Scientist: The target is the cation transport regulator ChaB from Oscillatoriaceae: MAVKLEDLSPEVREQLTDGSEQYFLAAFNSAYENGMDEESAMNVAWNSLGVNFEKGQDGKWHKKPEEPGIHYKAVTSGGN

The starting minibinder is: SSLKELKKYMEELMEEVERAMEKAVEQGDEELLKKAQKDAIKDFREIAKLFPDISKKDLKKVTEDFFTKVIAHRIEKKEIIEELKNQ

This is the structural model for those sequences.
């Protein structure tokens, strides 16, 4: 039985944004379909979010920056 | 300790999983990707049977950690296959 977004409690749904809700559901359903109990599948889903998402100070999961290898200070308009 | 040894096997198994999923991506084969995930989970469970002295709590935690890595990797690779299919 696949869990849908509307099956999640309001407290869970409020934390999920920027596509994290679909990622969460995919991870939960995959774990559950591969024989994990519901508690473990929920833990896997939350842990999996940390791979591509981070929890912000607003209490919501936001997608991590995807600028691999480049974190230099940008100098706009000549940067002085 | 038995837990440290199981974690070592888990790391080696994950390396094999990553290679298998890379082959699935190279072939654009989503079913091969699903198979790699299923096989990884099965193999982990067989390896875990070699360590019956590990506590249920520790085994549950290690199992969740392994599933997390495998499933996250599969989702990432599935997205790549879908992008290639749409080109």
């Amino acid at each position: 039985m696949a869990v849908k977004l509307e099956d999640l409690s309001p407290e869970v749904r409020e934390q999920l944004t920027d596509g994290s809700e679909q990622y969460f559901l995919a991870a939960f359903n995959s774990a559950y379909e591969n024989g994990m109990d519901e508690e473990s599948a929920m833990n896997v889903a939350w842990n999996s979010l940390g791979v591509n998402f981070e929890k912000g100070q607003d209490g919501k999961w936001h997608k991590k920056p995807e600028e691999p290898g480049i974190h230099y200070k940008a100098v706009t308009s000549g940067g002085n | 300790s038995s837990l440290k040894e199981l974690k070592k096997y888990m790391e080696e198994l994950m390396e094999e999983v990553e290679r298998a999923m890379e082959k699935a991506v190279e072939q654009g084969d989503e079913e091969l990707l699903k198979k790699a995930q299923k096989d990884a989970i099965k193999d982990f469970r067989e390896i875990a049977k070699l360590f019956p002295d590990i506590s249920k709590k520790d085994l549950k935690k290690v199992t969740e950690d392994f599933f997390t890595k495998v499933i996250a990797h599969r989702i990432e690779k599935k997205e790549i296959i879908e992008e290639l299919k749409n080109q």

Colleague: Every structure and binding effect here is a prediction from computer models, not a measurement.

Scientist: What does R45→N/T68→H/A72→M do to the binder?

Colleague: It is predicted to diminish binding sharply. In the baseline, R45 on helix 2 hydrogen-bonds to the target's N34 backbone, while T68 and A72 on helix 3 rest against its N47, S48 and V51. The variant has no reliable placement, so the cause is unclear.

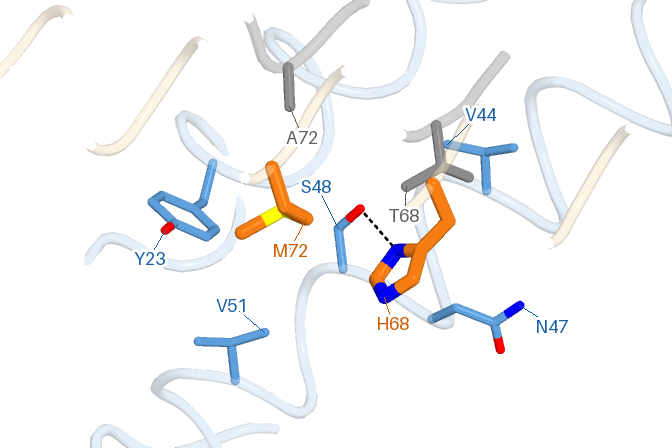
T68→H and A72→M near target N47, S48 and V51, with old side chains gray, new ones orange and target residues blue. Dashes in these pictures mark polar contacts in a single prediction; the text follows the consensus of the predictions, so the two can differ.

Scientist: How about Q37→W/E64→M/I75→L?

Colleague: The predicted effect is strongly negative. W37, on helix 2, gains contact with target S30 and N34, and L75 keeps its helix 3 contacts. But methionine cannot reproduce E64's hydrogen bonds to target S40 and N43. The binder shifts, and K60 loses its salt bridge to target E39.

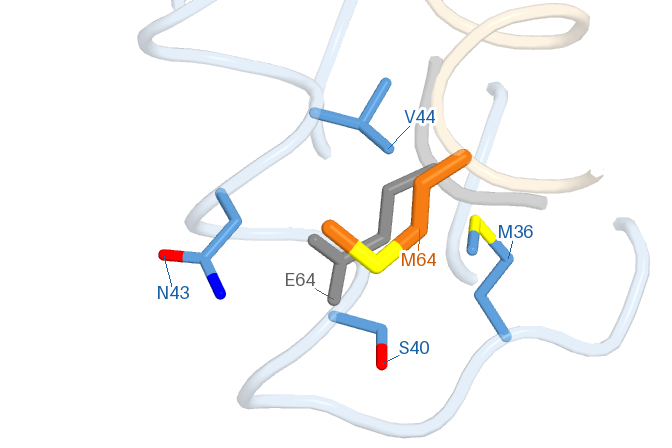
E64→M beside target M36, S40, N43 and V44.

Scientist: And Q37→S/I41→S/T68→F?

Colleague: That is expected to hurt badly, and no dependable pose emerges. Serine may be too small to replace I41 against target N34, and phenylalanine may crowd target N47 and S48.

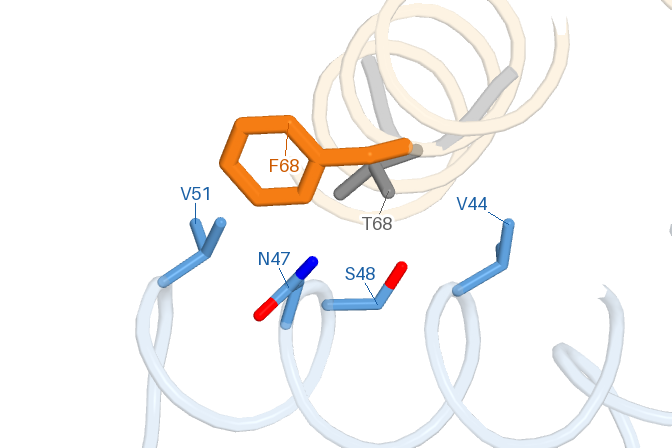
T68→F near target V44, N47 and S48.

Scientist: What happens with I41→M/F67→H/R74→K?

Colleague: The modelled interface deteriorates. H67 still meets target M36 and V44, though histidine is a more polar partner for those hydrophobic side chains. M41 only grazes target N34, and as the binder shifts, R45's hydrogen bond and I75's contacts with target A26 and A27 disappear.

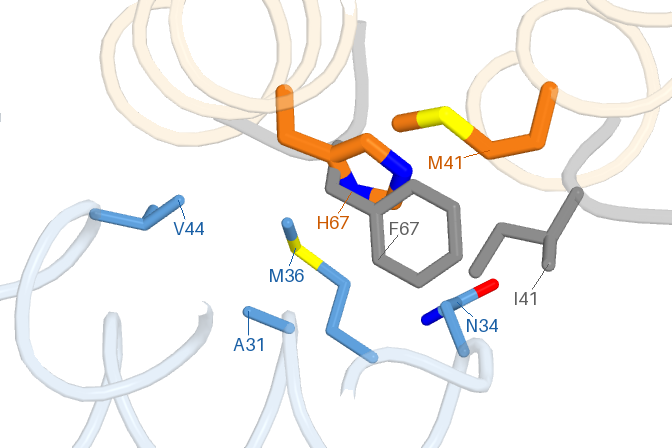
F67→H and I41→M with target N34, M36 and V44.

Scientist: Take E64→K/R74→V/I75→T.

Colleague: It is computed to be highly unfavorable, with no trustworthy placement. Lysine reverses the charge beside target S40 and N43, and threonine offers less hydrophobic surface to target Y23, A26 and A27. Either could matter.

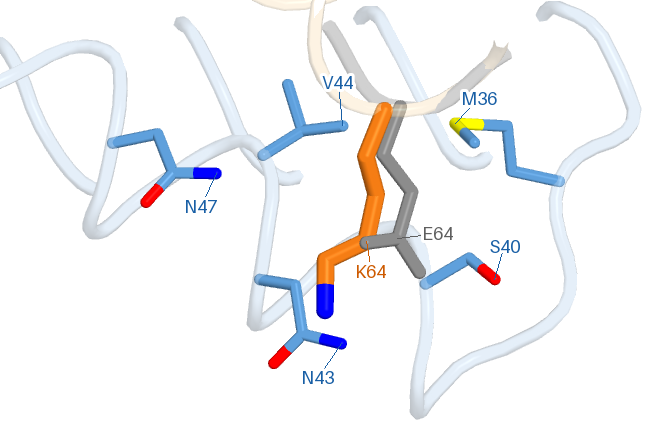
E64→K overlaid on the earlier pose, near target S40 and N43.

Scientist: What about K60→E/E64→W/I75→L?

Colleague: The predicted effect is very negative, and the pose is uncertain. Glutamate at 60 would face the target's acidic E39, plausibly turning attraction into repulsion, while tryptophan puts a bulky ring where E64 makes hydrogen bonds.

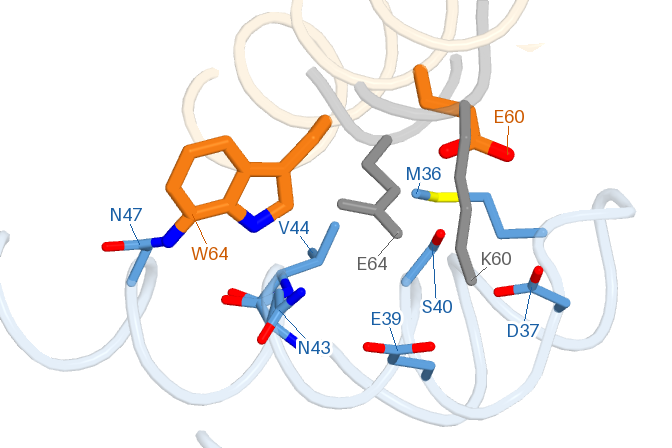
E64→W and K60→E near target E39, S40 and N43.

Scientist: And Q37→D/E64→D/I71→F?

Colleague: Those are predicted to diminish binding greatly, leaving no convincing pose. Aspartate keeps E64's charge but may fall short of its partners. I71 fits against the target's small A27, S30 and A31, where a ring may lack room.

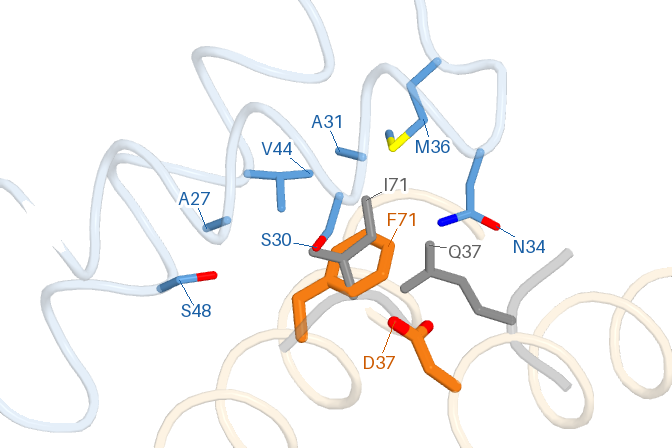
I71→F and Q37→D near target A27, S30, A31 and N34.

Scientist: How does T63→Q/E64→I/A72→Q fare?

Colleague: It is expected to hurt. Q63 gains contact with target M36, and Q72 hydrogen-bonds to the target's S48 backbone. I64 keeps the glutamate's packing without its hydrogen bonds, a loss that may outweigh those gains. K60 also switches from target E39 to D37.

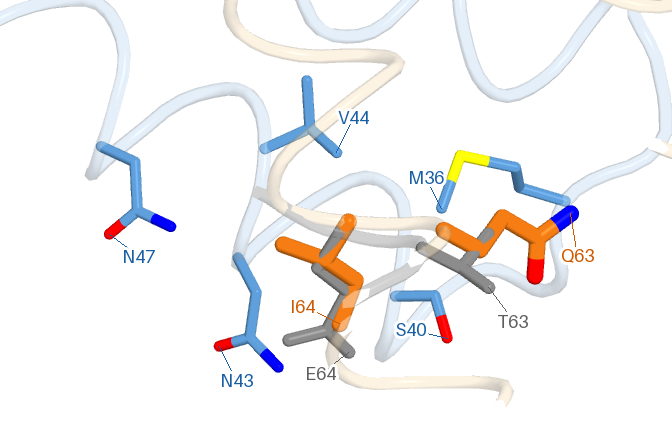
E64→I and T63→Q with target M36, S40, N43 and V44.

Scientist: Consider Q37→Y/K60→L/E64→N.

Colleague: The model finds it strongly unfavorable and cannot settle on a pose. Leucine cannot form a salt bridge with target E39, and asparagine, though polar, is shorter than glutamate and uncharged.

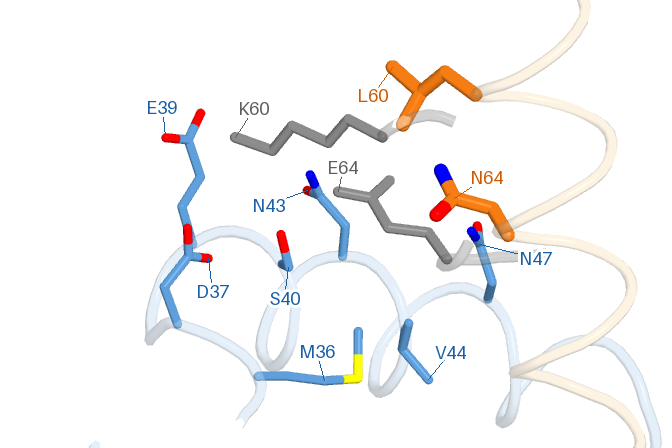
E64→N and K60→L near target E39, S40 and N43.

Scientist: What does M14→E/A72→T/I80→E do?

Colleague: It is predicted to boost binding, and all three changes enter the baseline. A72 reaches only target V51, whereas the slightly larger threonine also meets Y23 and S48. That fuller fit is a plausible reason, though no trial isolates it. Binder positions 14, on helix 1, and 80, on helix 3, make no lasting target contact before or after.

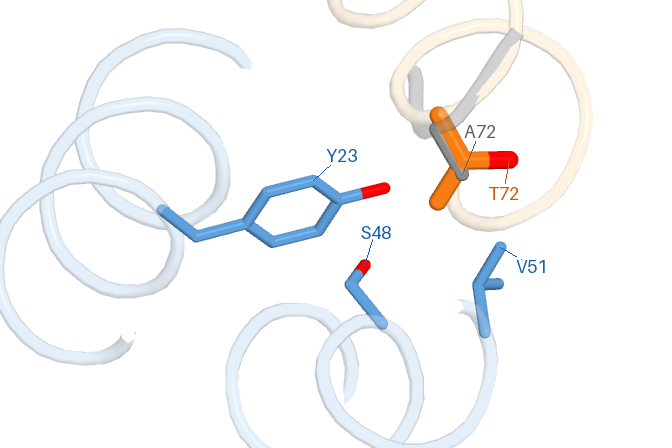
A72→T with target Y23, S48 and V51.

Scientist: From that baseline, what about K60→F/E64→L/T68→V?

Colleague: The modelled interface deteriorates severely. V68 extends its contacts from target N47 to V44 and S48, and F60 leans on S40. Yet the salt bridge and both of E64's hydrogen bonds vanish, suggesting that hydrophobic contact is a poor substitute on this polar patch.

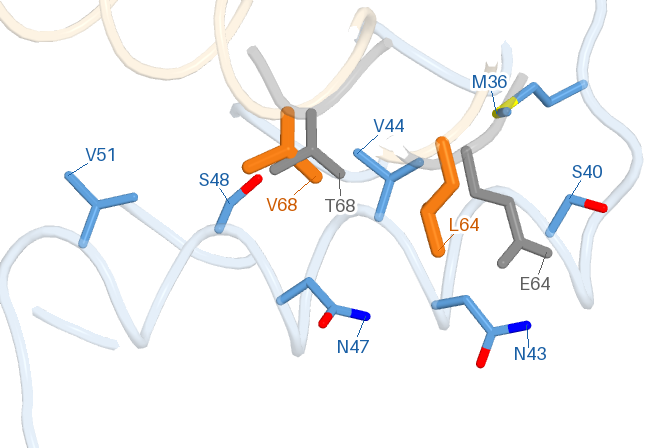
E64→L and T68→V with target N43, V44, N47 and S48.

Scientist: And E64→R/I71→L/I75→T?

Colleague: That is expected to hurt greatly, and the binder finds no reliable position. Arginine reverses the charge at 64, leucine alters the branching against target A27, S30 and A31, and threonine shrinks the side chain facing target Y23. Their effects cannot be separated.

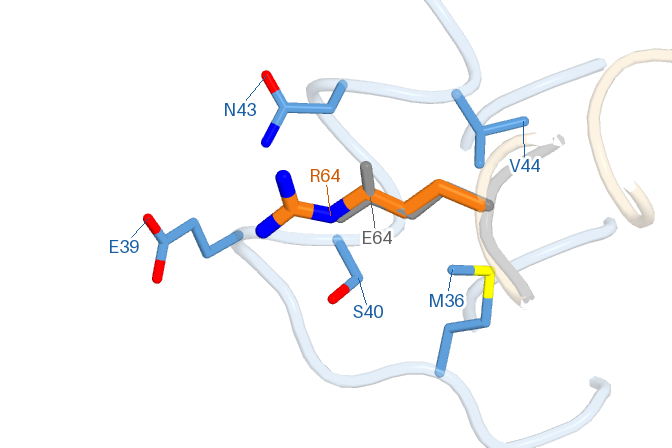
E64→R near target S40, N43 and V44.

Scientist: What comes of I41→T/R45→Y/E76→T?

Colleague: The predicted effect is negative. T41 trades packing for a hydrogen bond to target N34, but Y45 loses arginine's bond to that residue's backbone, and T76 gives up a faint contact with target V51. Arginine's long, flexible hydrogen-bond donor seems better suited to reaching that backbone.

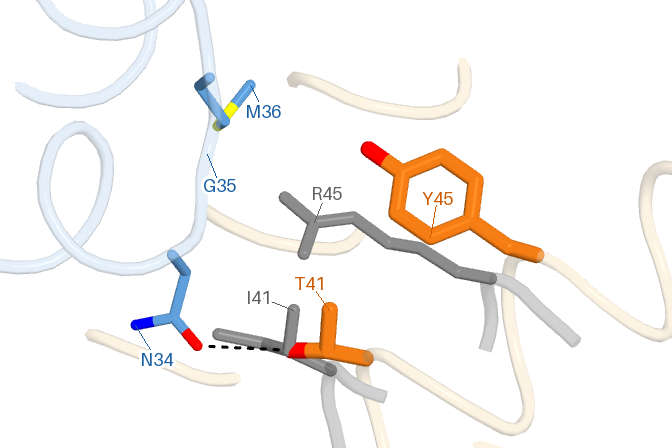
R45→Y and I41→T near target N34, G35 and M36.

Scientist: How about I75→L/E76→R/E79→L?

Colleague: Predicted binding is essentially unchanged, so the baseline stays. L75 adds target A26 to its Y23 contact, while R76 drifts clear. L79 lies along target H71 through A74, and binder R74 and K78 hydrogen-bond to the backbone at the target's C-terminal end. These extra contacts bring no evident benefit.

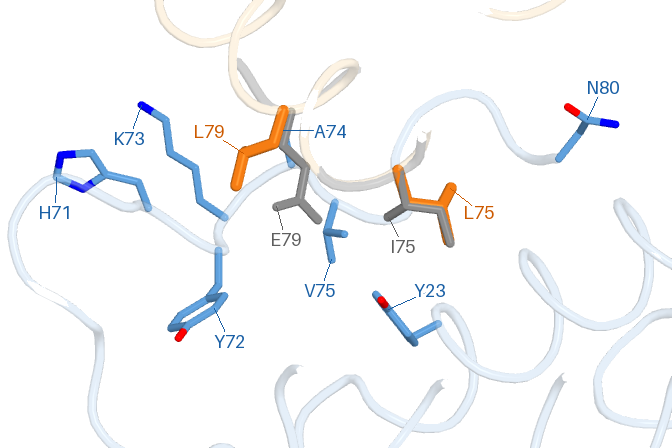
I75→L and E79→L near target Y23 and H71 through A74, with the old binder overlaid on the new pose.

Scientist: And I41→H/F67→L/I75→V?

Colleague: Together they are computed to be very unfavorable. F67 spans target A31, M36 and V44, but leucine reaches only M36. V75 retains target Y23. H41 gains a hydrogen bond to the target's N34 backbone, while R45 loses its own and R74 loses one to target S30. Thinner hydrophobic coverage may contribute.

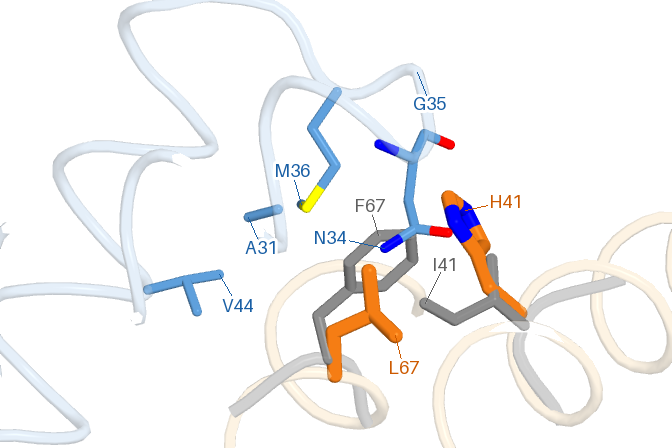
F67→L and I41→H with target A31, N34, M36 and V44.

Scientist: What about Q37→R/T68→S/E76→R?

Colleague: They are predicted to diminish binding substantially. R37 hydrogen-bonds to target S30 and R76 settles against V51. However, S68, lacking threonine's methyl group, only brushes target N47, and T72 loses target S48. Looser packing along helix 3 is a possible explanation.

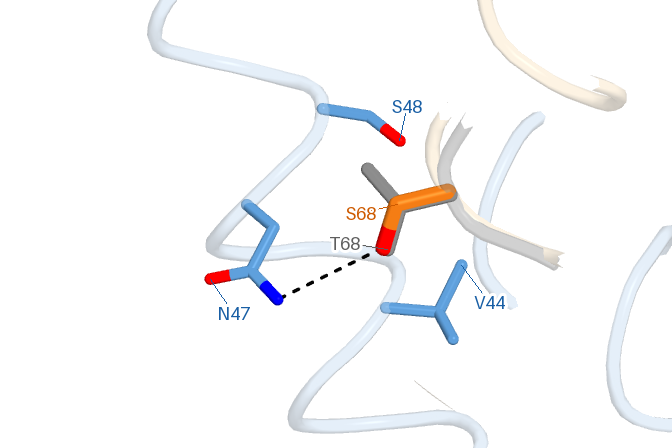
T68→S near target V44, N47 and S48, with the old binder overlaid on the new pose.

Scientist: Take E64→K/F67→M/E79→Y.

Colleague: The modelled interface deteriorates. K64 lies against target S40 and N43 without hydrogen-bonding, and M67 keeps only M36 of the phenylalanine's partners. Y79's new contact with target Y23 apparently does not compensate.

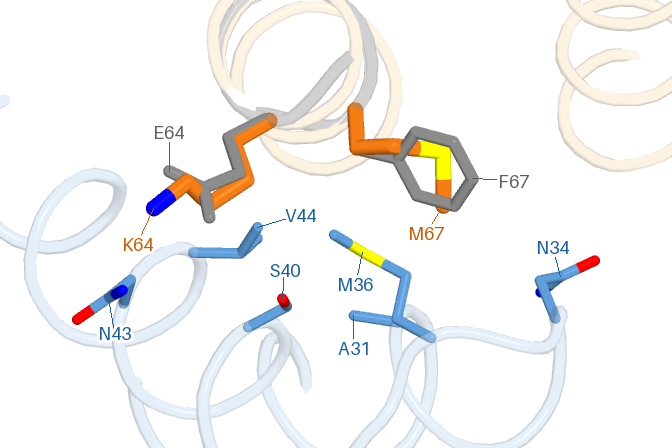
E64→K and F67→M near target M36, S40, N43 and V44, with the old binder overlaid on the new pose.

Scientist: How does I41→M/R45→E/F67→L fare?

Colleague: It is expected to hurt. The hold on target N34 loosens: M41 only skims it, and glutamate cannot donate the hydrogen bond that R45 does. L67 keeps target A31 and M36 but misses V44.

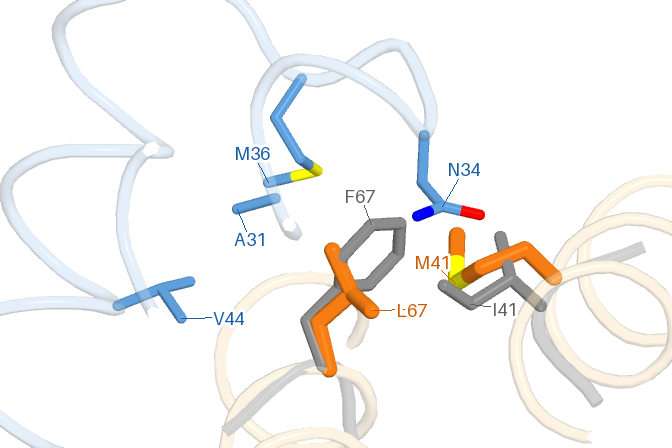
F67→L and I41→M with target A31, N34, M36 and V44.

Scientist: And K49→A/K60→R/K69→Y?

Colleague: The predicted effect is positive, and these join the baseline. K60 pairs only with target E39, whereas R60 forms salt bridges with both D37 and E39 and hydrogen-bonds to S40. Arginine's broad guanidinium group can serve several partners, which likely explains the gain. Binder positions 49 and 69 stay off the interface, though indirect effects remain possible.

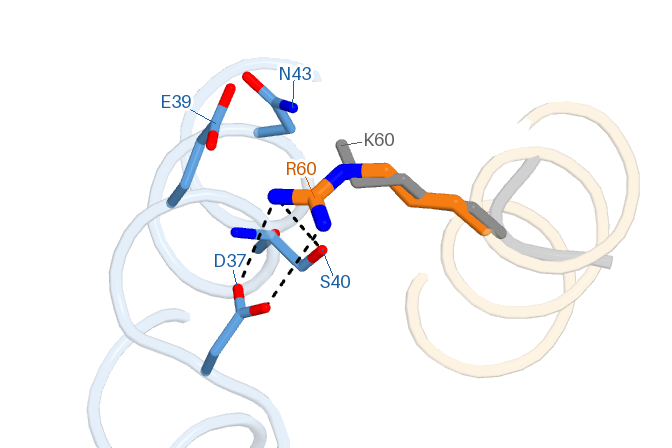
K60→R with target D37, E39 and S40.

Scientist: Which design is best overall?

Colleague: That one, carrying M14→E/K49→A/K60→R/K69→Y/A72→T/I80→E. It has a confidently modelled interface and is predicted to bind far better than the start: SSLKELKKYMEELEEEVERAMEKAVEQGDEELLKKAQKDAIKDFREIAALFPDISKKDLRKVTEDFFTYVITHRIEKKEEIEELKNQ

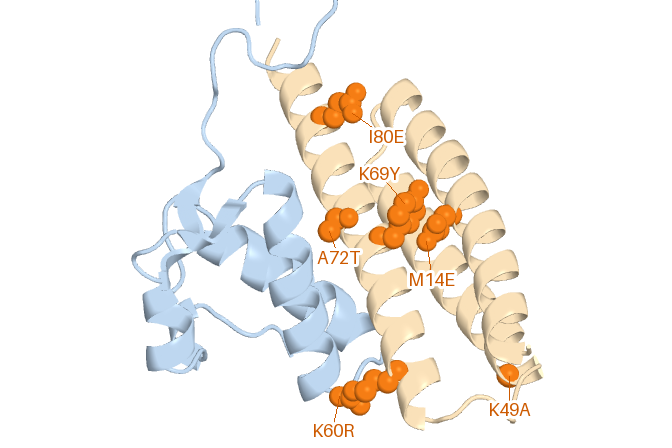
The final complex, with the target pale blue, the binder pale orange and side chains that differ from the start as orange spheres.

Scientist: So what does this target want from a binder?

Colleague: The predictions favor a helix 3 with polar anchors around a snug hydrophobic middle. At one end, arginine at 60 suits the target's acidic D37 and E39, and glutamate at 64 hydrogen-bonds to its S40 and N43. At the other, E76 hydrogen-bonds to target Y23 and N52 in the final model.

Between them, the predictions favor phenylalanine at 67 over target A31 and M36, isoleucine at 71 against A27, S30 and A31, and isoleucine or perhaps leucine at 75 by Y23. Compact threonines at 68 and 72 fit target N47, S48 and V51. From helix 2, I41 and R45 hold target N34.

Since changes always come in groups, the cautions are inferences. Avoid replacing E64, F67 or R45, removing the positive charge at 60, or making 68 much larger or smaller. Extra contacts alone do not ensure better predicted binding, especially when they cost these anchors.